# Nanobody edits at a helix and loop site on TRM112-like protein

A leucine projecting from a short helix marked this site on the multifunctional methyltransferase subunit TRM112-like protein, with nonpolar and polar side chains around it.

Target sequence: MRLITHNLLVCNKKGVENGYPLAIEAEEVEVVACDFQAAFVRKMLTKLDWNAFLTGAKALKLADGFPETLPTAEEGATDEEMLRKIHHALLEVHVKQGKLVCPESGRAFPIIDGIPNMLLNEDEV

Starting nanobody: QLQLVESGGGLVQAGGSMRLSCAASRNIKYAVVGWHRQAPGKQRELVAKIIRGFEYYADSVKGRFTISRDNTKNTVYLQMNSLKVEDTAVYYCAAGLFGQPPSYWGQGTQVTVSS

Backbone model:
């Protein structure tokens, strides 16, 4: 699981109103390098929930030097070092084993071989 | 349960435009909402989907169709431009969680494109 995927994941358990972002409890992490494309990273900054990304990056110890608020278009245009760090955290770091935890209910979703299992039981929907 | 109601279908001439609406019975802010279509004798196919600000389009509709969302109305729209006879199908609204098959389906709305 990459942080780009984590940004889209939500706990939809019955009765949960604030199931986002999910807490990351990583047990195994793998780094898989991919080509940096500044234009793609800038586009992702316009679409990400920055607070959820920052939460995930902090849990993975990847948030050093990230601003507390969404980088401005000017910062994204001129700070390539920041864009490269965001690229690394967003696209290159994979949680292979661990779990995602709902911040409201505490419901845990396992990550097995890099795939989060978000399925709920019938009585949970 | 989440209920989805499609509207806006009907008859249109080739080259024309049409907008479909999908009204949800409750908040869809975090849901994946998509439009699927099924032509006679064909399998149902994904046309477009939206999750927050991320949009996906099938190659056959790229540049002609636009998906959008109004969270204040819990409504998703499909703007269909430059319609072709091949776009003739029943269009279904569907919703679910990211990375999973859709869990909820509307009843569908017929779109017929005449030459």
């Amino acid at each position: 699981m990459r942080l780009i995927t984590h940004n889209l994941l939500v706990c939809n358990k019955k009765g949960v109103e604030n199931g986002y972002p999910l807490a990351i409890e990583a047990e195994e992490v793998e780094v898989v390098a991919c080509d940096f494309q500044a234009a793609f990273v800038r586009k992702m900054l316009t679409k990400l929930d920055w607070n959820a990304f920052l939460t995930g990056a902090k849990a993975l110890k990847l948030a050093d030097g990230f601003p507390e608020t969404l980088p401005t278009a000017e910062e994204g245009a001129t700070d390539e070092e920041m864009l490269r760090k965001i690229h690394h955290a967003l696209l290159e770091v994979h949680v292979k084993q661990g779990k995602l935890v709902c911040p409201e209910s505490g419901r845990a979703f396992p990550i097995i071989d890099g795939i989060p299992n978000m399925l709920l039981n019938e009585d949970e929907v | 349960q989440l209920q989805l109601v499609e509207s806006g279908g009907g008859l249109v001439q080739a080259g024309g435009s049409m907008r479909l609406s999908c009204a949800a019975s409750r908040n869809i802010k975090y849901a994946v909402v998509g439009w699927h279509r099924q032509a006679p004798g064909k399998q149902r196919e994904l046309v477009a989907k939206i999750i927050r600000g991320f949009e996906y389009y099938a190659d056959s509709v790229k540049g002609r169709f636009t998906i959008s969302r109004d969270n204040t109305k819990n409504t998703v729209y499909l703007q269909m431009n430059s319609l072709k006879v091949e776009d003739t199908a029943v269009y279904y609204c569907a919703a679910g969680l990211f990375g999973q098959p859709p869990s909820y389906w509307g009843q569908g709305t017929q779109v017929t494109v005449s030459s």

That leucine, target L8, lay against the starting binder's I51 and F54 in CDR2 and F98 in CDR3. Numbering runs sequentially along each chain, without an antibody scheme. All structures and binding changes here were computed by a model, not measured. Each step edited the parent, meaning the best design up to that point.

## 1. Position 99

With G to L at position 99, the design ranked higher and became the parent. This CDR3 glycine had made no steady contact, whereas leucine just reached target T5 and P116. The added nonpolar surface may have helped, though the contact was light.

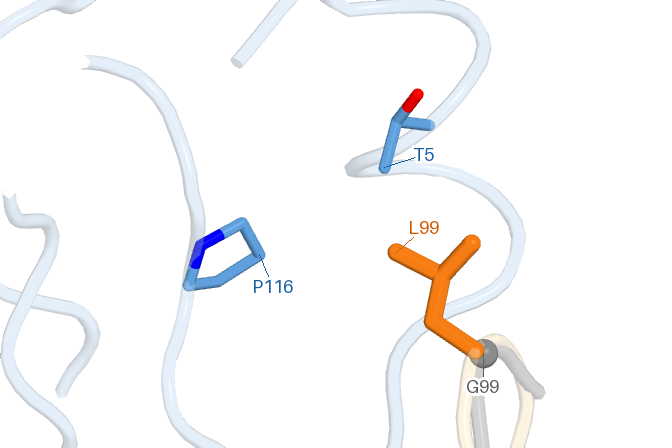
G to L at position 99 near target T5 and P116, with the old residue gray, the new one orange and target residues blue. In every panel, a dashed line is a polar contact in that particular model; a bond that most other predictions lack is treated as absent in the text.

## 2. Position 54

F to Q at position 54 had a strongly negative predicted effect. The ring had rested against target L8, M44 and K47, and the glutamine variant could not be placed reliably. A polar amide was probably a poor match for leucine, methionine and the hydrocarbon stem of lysine.

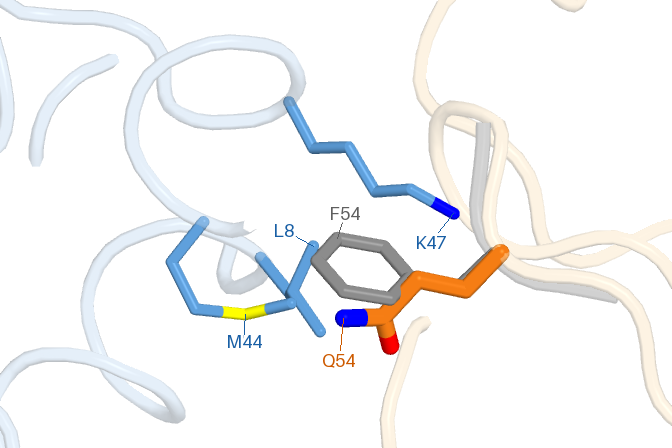
F to Q at position 54, overlaid on the parent's pose, with target L8, M44 and K47.

## 3. Position 98

F to I at position 98 ranked lower. Phenylalanine had covered target T5, L8 and L9, while isoleucine left the binding geometry uncertain. Both are hydrophobic, so shape may have mattered here.

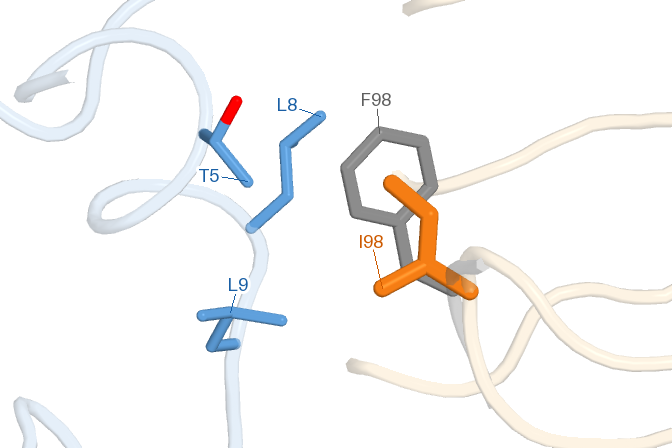
F to I at position 98 beside target T5, L8 and L9.

## 4. Positions 52, 53 and 98

Together, R to L at position 52, G to L at position 53 and F to I at position 98 ranked far lower. No dependable pose emerged. Leucine could not replace the hydrogen bonds from binder R52 to target N7 and Y20, a loss that plausibly compounded the cost of I98.

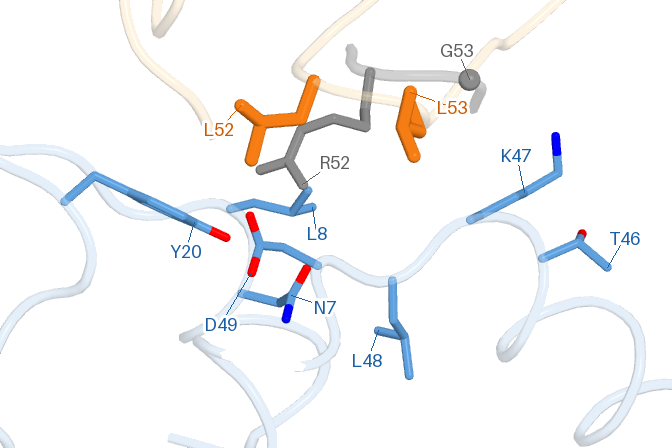
R to L at position 52 and G to L at position 53, with target N7, L8, Y20 and K47.

## 5. Positions 98 and 99

For F to V at position 98 with L to Q at position 99, the predicted effect was strongly negative. The pair removed the ring on target T5, L8 and L9 and made the residue near P116 polar. Less nonpolar packing was a likely cause, but the model gave no clear placement.

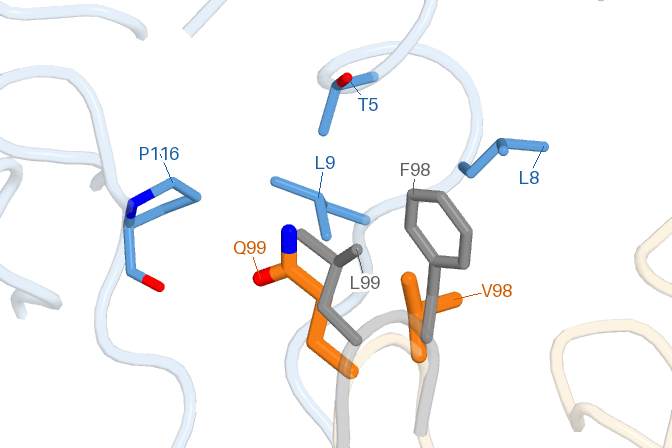
F to V at position 98 and L to Q at position 99, with target T5, L8, L9 and P116.

## 6. Positions 53 and 98

G to L at position 53 and F to L at position 98 left the ranking about level, and the parent stayed. Binder G53 had made a backbone hydrogen bond to target K47; L53 instead nestled among I4, L8, M44, K47 and L48. Meanwhile, binder L98 kept target L8 and L9 but missed T5, and binder F54 lost target K47. Gains and losses may have cancelled.

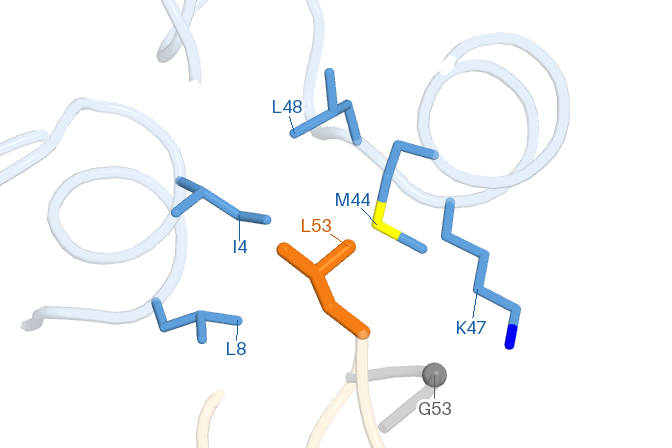
G to L at position 53, with the parent overlaid on the new pose, among target I4, L8, M44, K47 and L48.

## 7. Positions 54 and 100

Combining F to P at position 54 with Q to M at position 100 ranked far lower. The ring on target L8, M44 and K47 was gone, as was the amide that had bonded to the M118 backbone beside L119. The pose was unresolved, and this step could not separate the two losses.

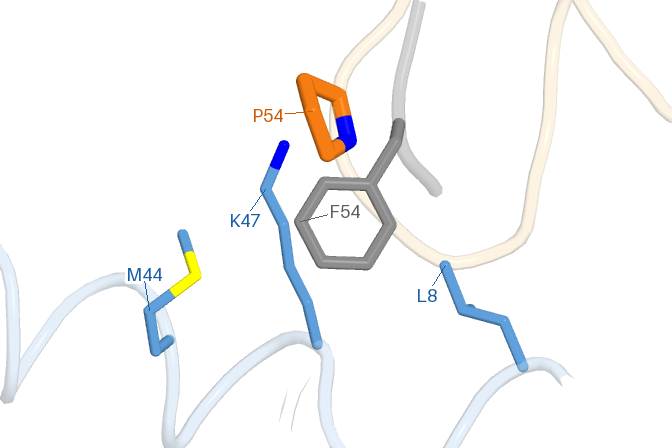
F to P at position 54, overlaid on the parent's pose, with target L8, M44 and K47.

## 8. Positions 30, 51 and 100

Y to F at position 30, I to L at position 51 and Q to S at position 100 were roughly neutral together and were not kept. Binder F30 still met target V10 and Y20, and binder L51 still met target L8. Serine gave up the contacts with target M118 and L119, suggesting that neither these nor the tyrosine hydroxyl were essential.

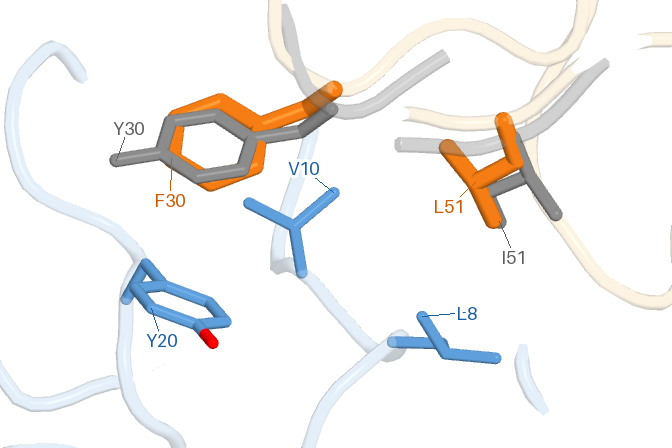
Y to F at position 30 and I to L at position 51, with target L8, V10 and Y20.

## 9. Positions 51 and 53

The predicted effect of I to M at position 51 plus G to D at position 53 was negative. The old residues had contacted target L8 and K47 respectively; their replacements had no trustworthy placement. Aspartate might have paired with the lysine, but the nonpolar surroundings may have penalized its short, charged side chain.

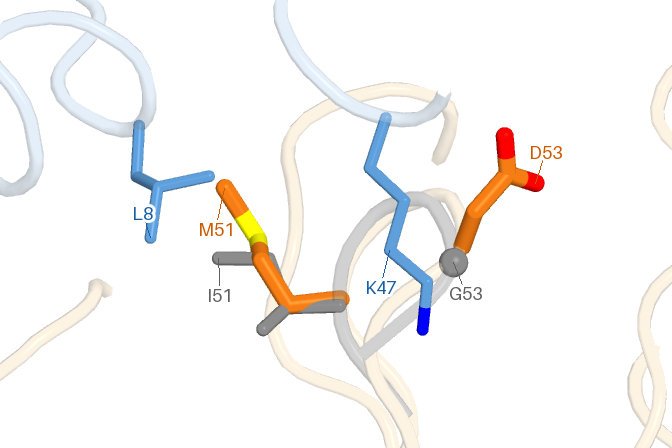
I to M at position 51 and G to D at position 53 near target L8 and K47.

## 10. Position 54

On its own, F to P at position 54 ranked far lower. Packing against target L8, M44 and K47 again gave way to an uncertain pose. Proline can distort a loop, but the similar result with glutamine pointed to the missing ring.

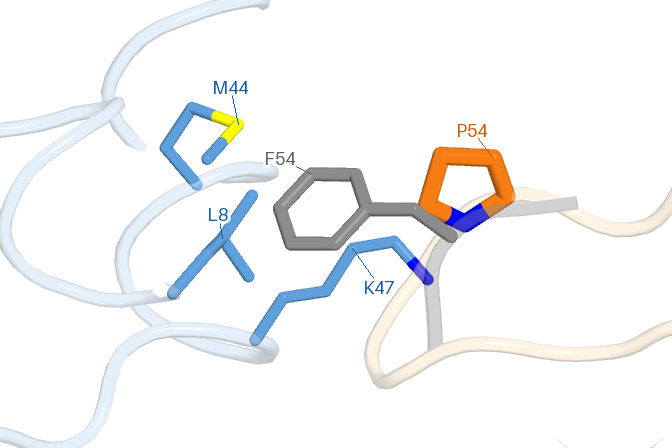
F to P at position 54 beside target L8, M44 and K47.

## 11. Positions 30, 53 and 98

Y to W at position 30, G to K at position 53 and F to P at position 98 ranked far higher, and all were carried forward. Binder W30 lay on target V10 and N12 instead of V10 and Y20. Binder K53 packed against target K47 in place of glycine's hydrogen bond, while binder P98 retained only target L9.

The pose also shifted. Binder R52 exchanged its hydrogen bonds to target N7 and Y20 for a salt bridge with D49, and binder L97 reached target M118 and L119. No single edit could be credited.

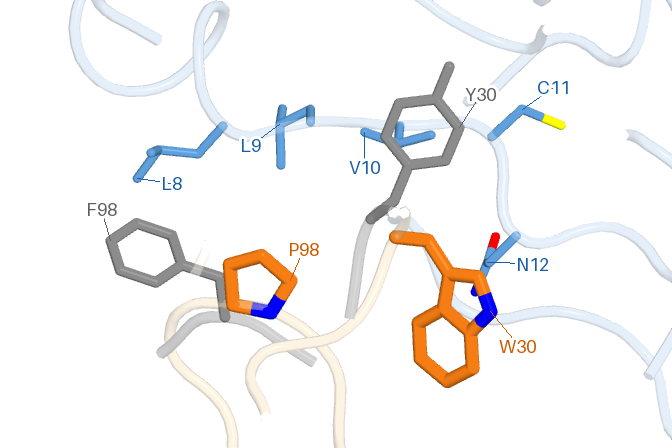
Y to W at position 30 and F to P at position 98, with the parent overlaid on the new pose, near target L8, L9, V10 and N12.

## 12. Positions 30 and 53

W to Y at position 30 with K to L at position 53 had a strongly negative predicted effect. The parent's residues had touched target V10, N12 and K47, and the variant found no convincing pose. Binder Y30 and L53 had been tolerated together in step 6, so the P98 background may have depended on W30, K53 or both.

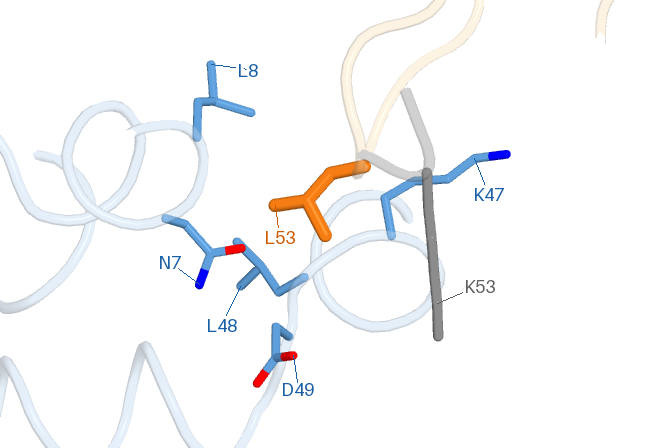
K to L at position 53, overlaid on the parent's pose, with target L8, K47 and D49.

## 13. Positions 29, 30 and 52

A variant carrying K to E at position 29, W to Y at position 30 and R to G at position 52 ranked far lower. Binder K29 had bonded to the target E17 backbone, W30 had covered target V10 and N12, and R52 had engaged target L8, Y20 and D49. With no reliable new geometry, the cost could not be divided among them.

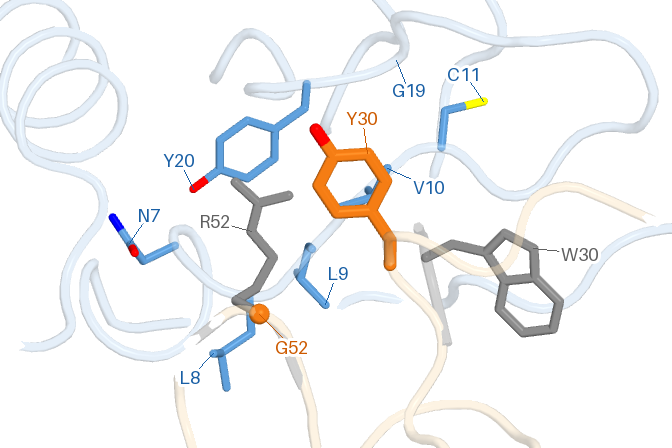
W to Y at position 30 and R to G at position 52, overlaid on the parent's pose, with target N7, L8, V10 and Y20.

## 14. Positions 97 and 98

L to Y at position 97 and P to F at position 98 had a positive predicted effect, giving a new parent. Position 97 moved from target M118 and L119 to V10 and N12, and the restored phenylalanine spanned T5, L8 and L9. Broader aromatic packing may have explained the gain.

As the pose shifted, binder W30 traded target N12 for Y20, and binder R52 left target D49 to bond with N7 again.

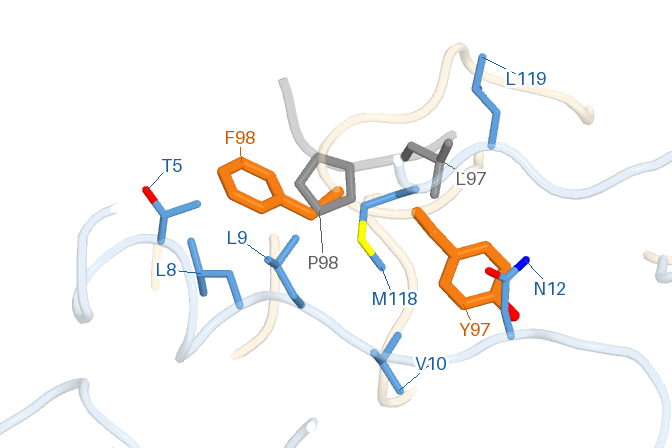
L to Y at position 97 and P to F at position 98, with target T5, L8, L9, V10, N12, M118 and L119.

## 15. Positions 52 and 97

R to E at position 52 with Y to T at position 97 ranked far lower. Arginine had bonded to target N7 and Y20, and tyrosine had covered V10 and N12. The variant's placement was unclear, but glutamate lacks arginine's hydrogen bond donors and may have been repelled by target D49.

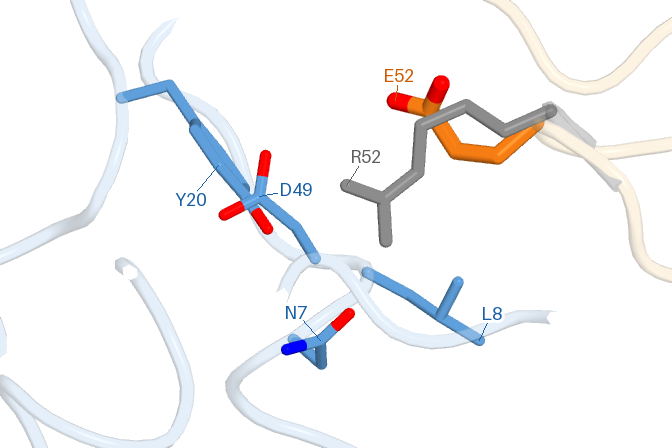
R to E at position 52, overlaid on the parent's pose, with target N7, L8, Y20 and D49.

## 16. Position 52

Alone, R to L at position 52 ranked lower. Leucine only grazed target N7, L8, Y20 and D49, and binder Q100 lost a hydrogen bond to target N12. Nonpolar bulk apparently could not replace arginine's polar contacts.

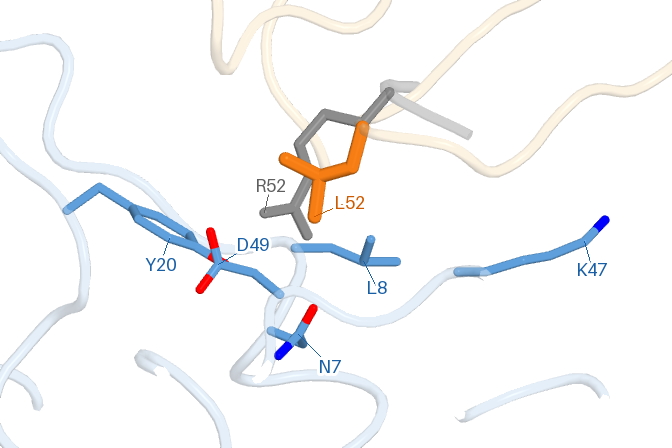
R to L at position 52 among target N7, L8, Y20, K47 and D49.

## 17. Positions 30 and 99

For W to P at position 30 and L to I at position 99, the predicted effect was strongly negative. Proline kept target V10 but lost Y20, and isoleucine kept P116 and M118 but lost L9. Hydrogen bonds from binder R52 to the target N7 side chain and from binder Q100 to target N12 also disappeared, suggesting a wider loosening.

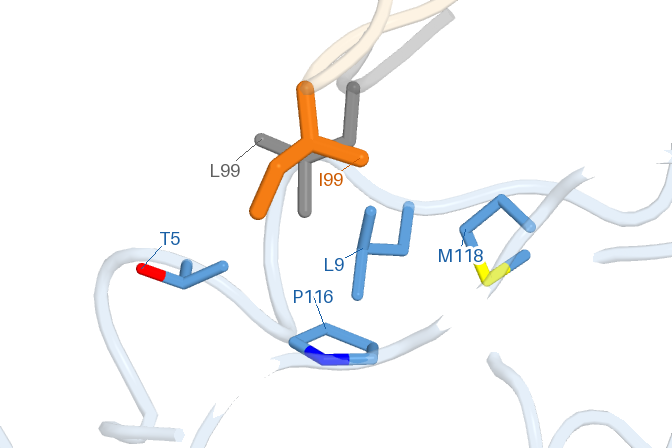
L to I at position 99 near target T5, L9, P116 and M118.

## What the predictions favored

The best design came from step 14 and ranked far higher than the start. It carried W30, K53, Y97 and L99, and its interface was predicted with confidence.

Final nanobody: QLQLVESGGGLVQAGGSMRLSCAASRNIKWAVVGWHRQAPGKQRELVAKIIRKFEYYADSVKGRFTISRDNTKNTVYLQMNSLKVEDTAVYYCAAGYFLQPPSYWGQGTQVTVSS

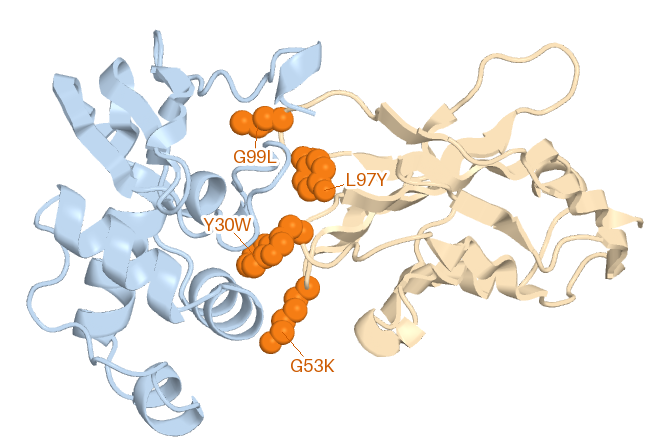
The final complex, with the target pale blue, the binder pale orange and side chains that differ from the start as orange spheres.

The predictions favored aromatic packing around target L8, with binder F54 toward target M44 and K47 and binder F98 toward target T5 and L9. Position 98 was the more adaptable, accepting leucine or proline alongside other edits. Single edits also supported arginine at position 52, donating hydrogen bonds to target N7 and Y20, and leucine at position 99 near target P116. Binder W30 and Y97 over target V10, and the long K53 side chain against target K47, were favored only in combinations.

The predictions argued against glutamine or proline at position 54, isoleucine at position 98 and removing the arginine at position 52. Once W30 was present, every combination that replaced it also ranked far lower.